Student: The target is an ABM domain-containing protein, with this sequence: MSKVSMVGKITCKDGQGDAMEAVFADMVAACKDESGLEIYSYHRGDNNTYWFFALMTNQEAMKGHGQNDAMKQAMAAFGSVMAAPPEMHVTTPVVANGFDC

The starting nanobody is: EVQLVESGGGVVQPGGSLRLSCAASGFTFRDYVMYWYRQAAGIERELIAAILSDGLAFYVDSVKGRFTISRDNSENTMYLQMNSLRAEDTGLYYCARPLSPKKTTSRPDLLIWGQGTLVTVSS

Computed backbone of the complex, before any changes:
């Protein structure tokens, strides 16, 4: 059974990059006990754009991540710093170095 | 068949309130991000609010603090509570969802649309 991944884009309001990155830090910290969340990373791109990757062991782990109350609380701060709704794609890893698919 | 049916529009005076509903059927509502758009006369549809499956909400600046998006997954219904309405809020209000639960996008050409409900803010 393949693992489940998510790739996404988050667009930040002008001048809110520090606040946005603080939200990311809180979100990552809130997920530290999710054993099925194997990789969770946020990446600064160009033009107020951030990208993220998540790797979950299976569909149950993805469901559990979506139901994490501490994560939802950390995510509440997004509303003041996002310039647009998040874009996200649920994906299936097909080949990788660094983790098993 | 996928259906999105908006209701709750009407005529209201400035400063007033309305609550819009979007009744969804034909798909697993809880899995989808849902959107509210509005269209004033002579203008392209504009995104005003979004709510993710987990309840995370996004608002454009022009409605933030006045409008509240919410969802009830047990009733397959999304809501928009509109307070402190202004003349500029007049327009046709649409709910929309993406083509698939595995992709969250607000591009209008990649959405499935309801028919709209008219909101008129007028003295």

Tutor: Every structure and binding outcome here is a computed prediction, not a measurement.

Student: Numbering each chain sequentially, could K to V at position 102, in the binder's CDR3, boost predicted binding?

Tutor: The starting design has no reliable placement on the target, so K102 has no clear partner. The swap is predicted to reduce binding. The placement stays uncertain, and contacts cannot say why.

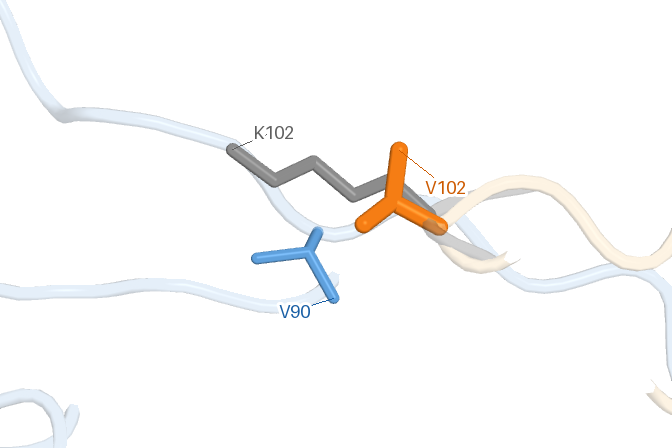
K to V at position 102 near target V90, with the old side chain gray, the new one orange and target residues blue. In every panel, a dashed line is a polar contact in that particular model; the text goes by what most predictions agree on, which may be fewer bonds.

Student: Is F to M at position 58, in CDR2, likely to be harmful?

Tutor: F58's partners are equally uncertain. Yes, the swap is expected to be harmful, and the methionine version has no dependable pose either.

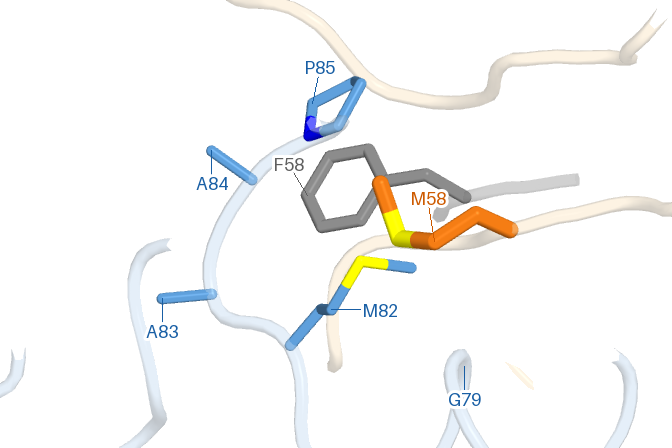
F to M at position 58, with target G79 and M82 to P85.

Student: Would F to L at position 58 be a gain or a loss?

Tutor: A predicted loss against the start, again without an interface to interpret.

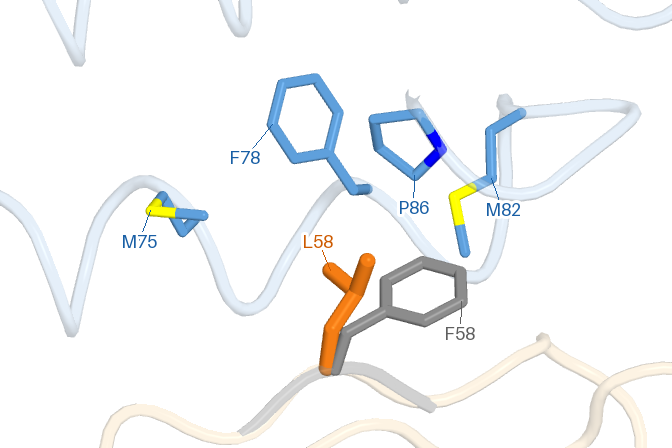
F to L at position 58, the old binder overlaid on the new pose, with target M75, F78, M82 and P86.

Student: Could a negative charge, F to D at position 58, boost modelled binding?

Tutor: No, it is expected to reduce binding, and where the binder sits remains unresolved.

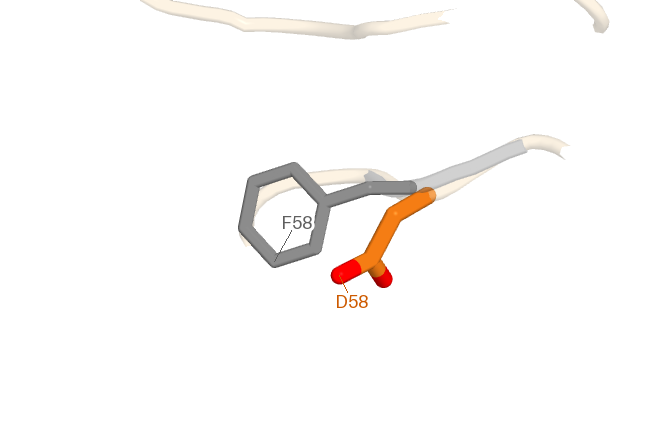
F to D at position 58, the old binder overlaid on the new pose, with no target residue near enough to draw.

Student: Is F to Y at position 58 likely to hurt?

Tutor: Yes, that is the prediction, although tyrosine keeps the ring and adds only a hydroxyl. No trustworthy contacts explain it.

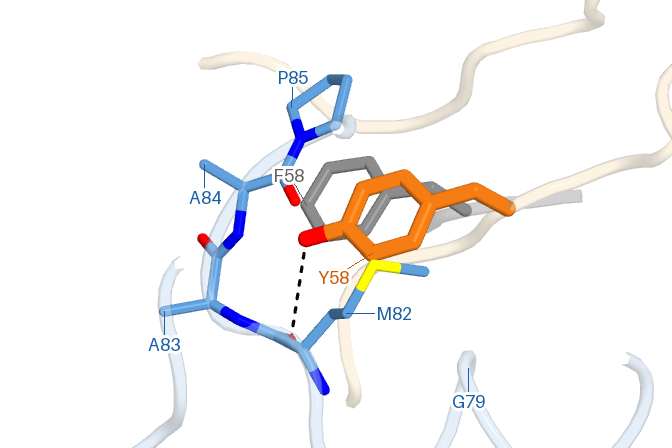
F to Y at position 58, with target G79 and M82 to P85.

Student: Would T to L at position 104, in CDR3, be a gain or a loss?

Tutor: T104 has no assignable contacts, and the prediction is a loss. Leucine removes a hydroxyl and adds bulk, but the pose is too uncertain to blame either.

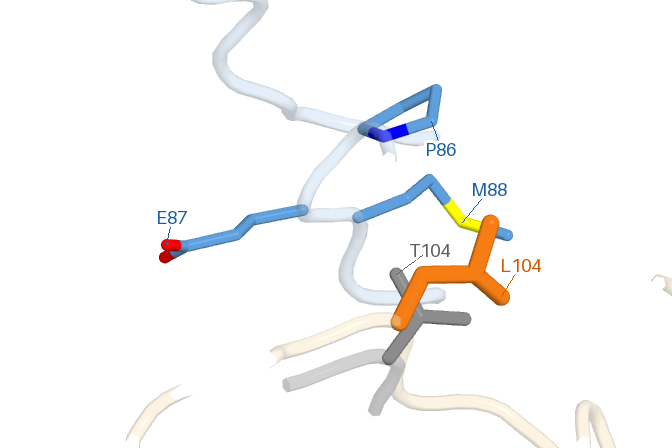
T to L at position 104, with target P86, E87 and M88.

Student: Could K to S at position 102 strengthen predicted binding?

Tutor: No, the computed binding is weaker, with the pose still unsettled. The start remains the running best.

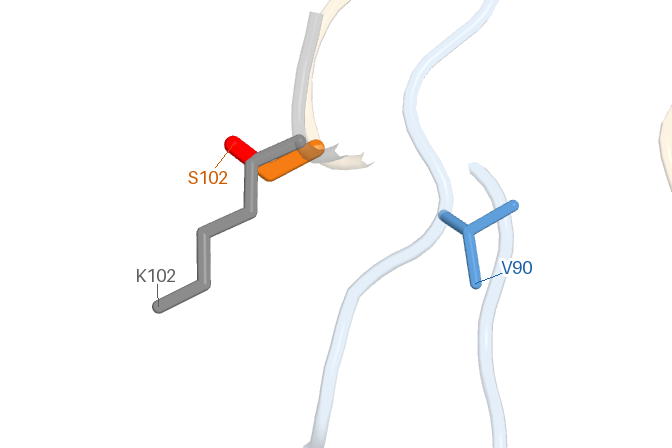
K to S at position 102, the old binder overlaid on the new pose, with target V90.

Student: Is L to F at position 56, in CDR2, likely to be harmful?

Tutor: L56 has no reliable contacts to go on. The swap is predicted to be beneficial, and this becomes the running best. The binder now has a credible pose, with F56 against target M75, F78 and M82. A broad aromatic ring probably fills that hydrophobic patch better than leucine.

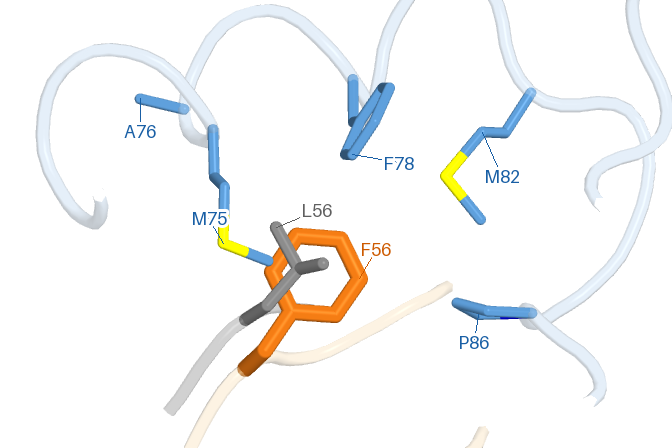
L to F at position 56, with target M75, A76, F78, M82 and P86.

Student: With F56 carried forward, would Y to W at position 35, in CDR1, be a gain or a loss?

Tutor: Y35 only grazes target P85. The swap is a predicted loss, and the pose becomes uncertain again. Perhaps the larger indole lacks room there.

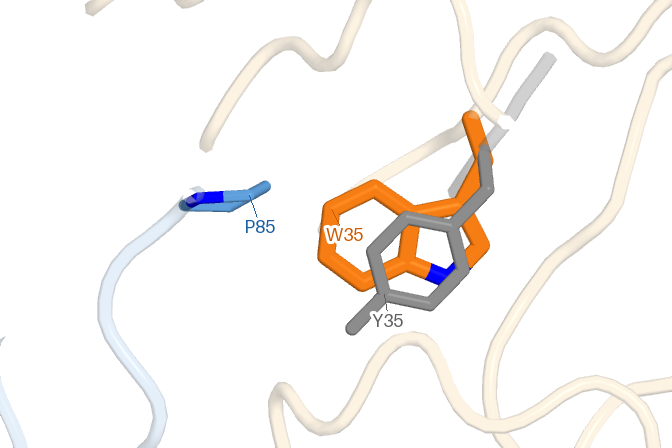
Y to W at position 35, with target P85.

Student: Could T to A at position 105, in CDR3, boost predicted binding?

Tutor: T105 just brushes target E87. Alanine is expected to reduce binding, and no dependable pose survives. So faint a contact hardly explains that; threonine may help shape the loop.

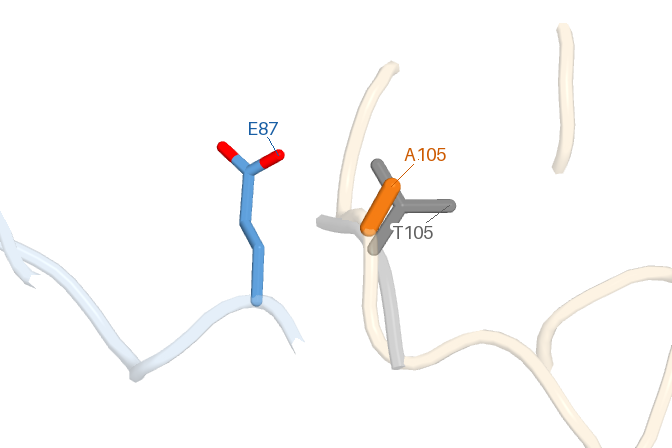
T to A at position 105, with target E87.

Student: Is F to W at position 58 likely to be harmful?

Tutor: In the running best, F58 lies along target M82, A83, A84 and P85. The swap is predicted to help, and it is kept. W58 still covers A83 to P85 and hydrogen bonds to the backbone of M82. Its indole offers both a flat surface and an NH donor, which plausibly suits a loop whose small side chains leave backbone accessible.

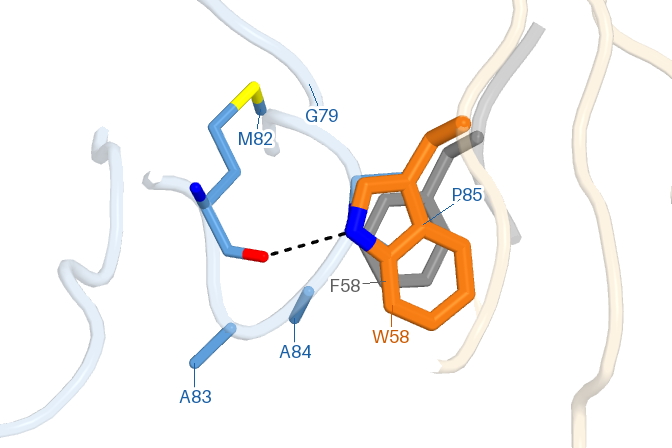
F to W at position 58, with target G79 and M82 to P85.

Student: Now that the binder has F56 and W58, would K to S at position 102 be a gain or a loss?

Tutor: Here K102 rests against target V90, and their backbones share a hydrogen bond. The prediction is neither one, so lysine stays. Serine keeps both contacts, suggesting that the long, charged side chain adds little in this setting.

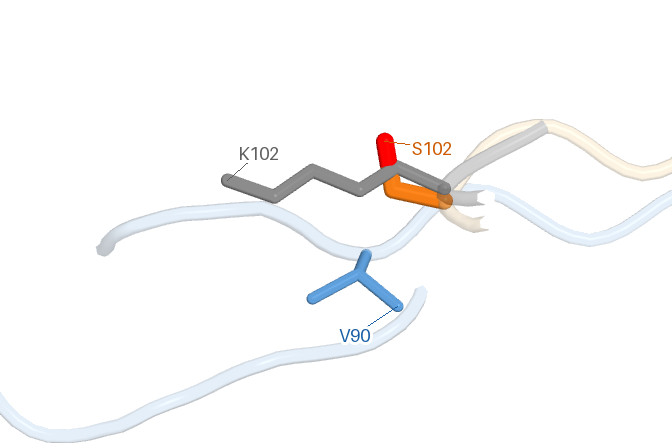
K to S at position 102, with target V90.

Student: Could T to S at position 105 improve modelled binding?

Tutor: T105 still has only its glancing contact with target E87. Predicted binding stays about level, and threonine is retained. Serine skims E87 in the same way. Given the alanine round, the shared hydroxyl may matter, though the two swaps are made on different designs.

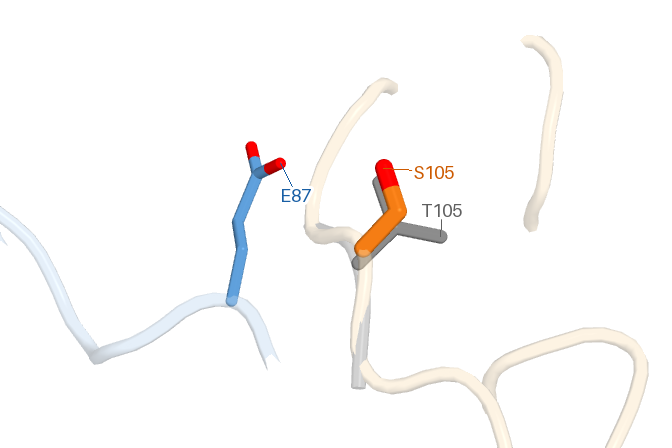
T to S at position 105, with target E87.

Student: Is D to F at position 54, in CDR2, likely to do harm?

Tutor: D54 has no consistent partner on the target. The swap is expected to be neutral and is not carried forward. F54 reaches target G66 and M75, so extra contact need not improve a design. The contacts do not show what offsets it.

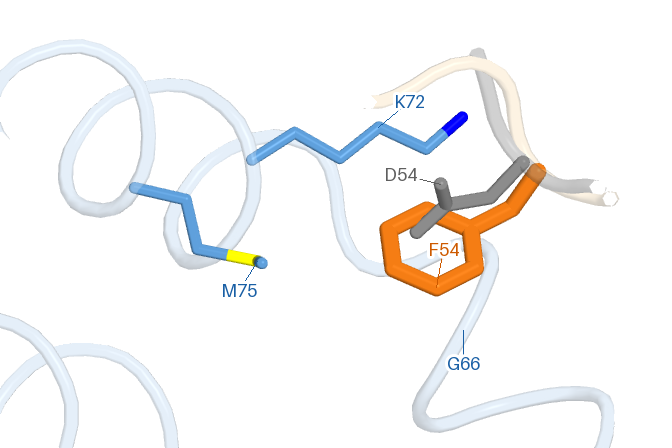
D to F at position 54, with target G66, K72 and M75.

Student: Would F to I at position 56 be a gain or a loss?

Tutor: F56 sits against target M75, F78 and M82. The swap is a predicted loss. Isoleucine holds only M75. Elsewhere, binder L52 leaves target M88, and binder T104 loses its hydrogen bond to the target's P86 backbone. Binder Y35 and W58 gain packing with target P85 and M82 respectively, apparently too little to compensate. Like leucine, isoleucine seems too small to span the patch.

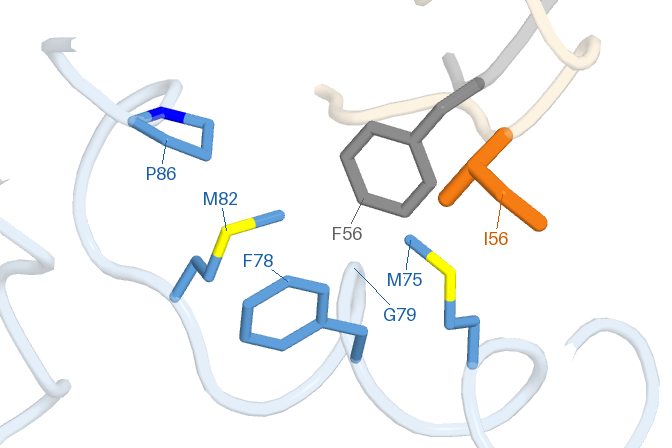
F to I at position 56, with target M75, F78, G79, M82 and P86.

Student: Could A to S at position 50, in CDR2, boost computed binding?

Tutor: A50 nestles against target P85. Serine is predicted to reduce binding. It scarcely meets the proline, perhaps because a hydroxyl suits that nonpolar ring less than a plain methyl does.

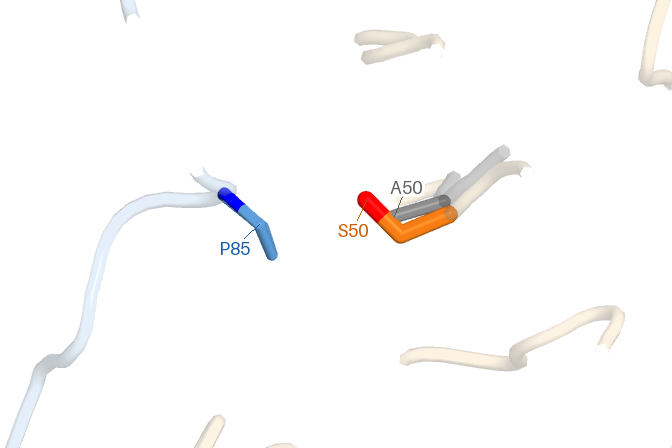
A to S at position 50, with target P85.

Student: Is W to M at position 58 likely to be harmful?

Tutor: W58 hydrogen bonds to the target's M82 backbone and covers A83 to P85. Yes, the predicted harm is large, and the binder no longer has a reliable placement. Flexible methionine offers neither the flat ring nor the donor, which probably accounts for it.

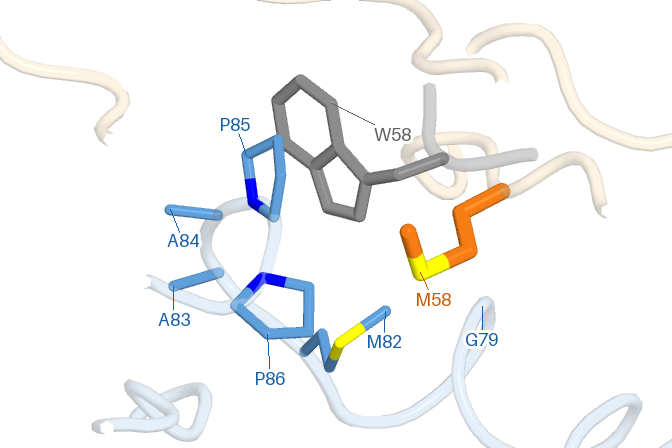
W to M at position 58, with target G79 and M82 to P86.

Student: Would K to S at position 103, in CDR3, be a gain or a loss?

Tutor: K103 leans on target H89. The swap is a predicted gain and joins the running best. S103 hydrogen bonds to H89, and binder W58 adds packing against target M82. A short hydroxyl side chain may meet the histidine more precisely than a long, mobile lysine.

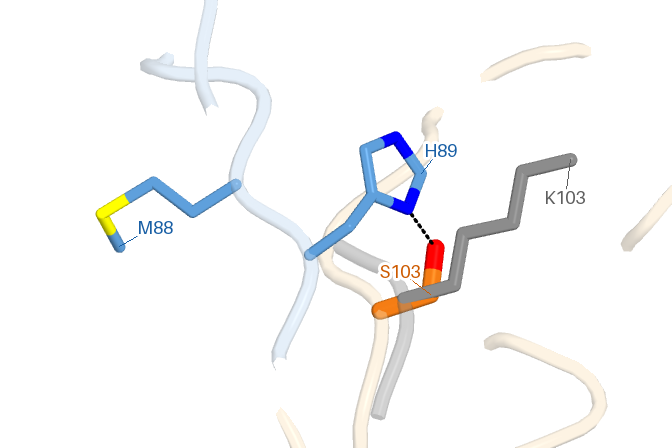
K to S at position 103, with target M88 and H89.

Student: Which design is best overall?

Tutor: The one combining L to F at position 56, F to W at position 58 and K to S at position 103. It has a confidently modelled interface and is predicted to bind far better than the start.

Its sequence is: EVQLVESGGGVVQPGGSLRLSCAASGFTFRDYVMYWYRQAAGIERELIAAILSDGFAWYVDSVKGRFTISRDNSENTMYLQMNSLRAEDTGLYYCARPLSPKSTTSRPDLLIWGQGTLVTVSS

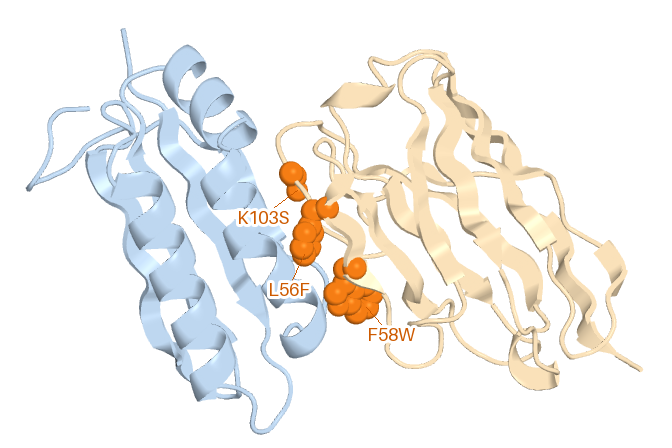
The whole final complex, with the target pale blue, the binder pale orange and side chains that differ from the start as orange spheres.

Student: What does this target want from a binder?

Tutor: The predictions favor two aromatic anchors in CDR2: phenylalanine at 56 for the hydrophobic patch of target M75, F78, M82 and P86, and tryptophan at 58 to cover target M82 to P85 while bonding to the backbone. Nonpolar support comes from binder L47 and A50 on target P85, and binder L52 on target M88.

In CDR3 they favor hydrogen bonds: serine at 103 to target H89, threonine at 104 to the backbone of target P86 and M88, and the backbone at 102 to target V90. In the framework, binder D61 forms a salt bridge with target K13, while binder K64 bonds to the target's G79 backbone but lies near K13's like charge. No round tests those two.

With both anchors present, the predictions tolerate serine at binder position 102 or 105, or phenylalanine at 54, without rewarding them. Across the rounds, they disfavor leucine or isoleucine at 56, giving up the indole at 58, serine at 50, tryptophan at 35 and alanine at 105.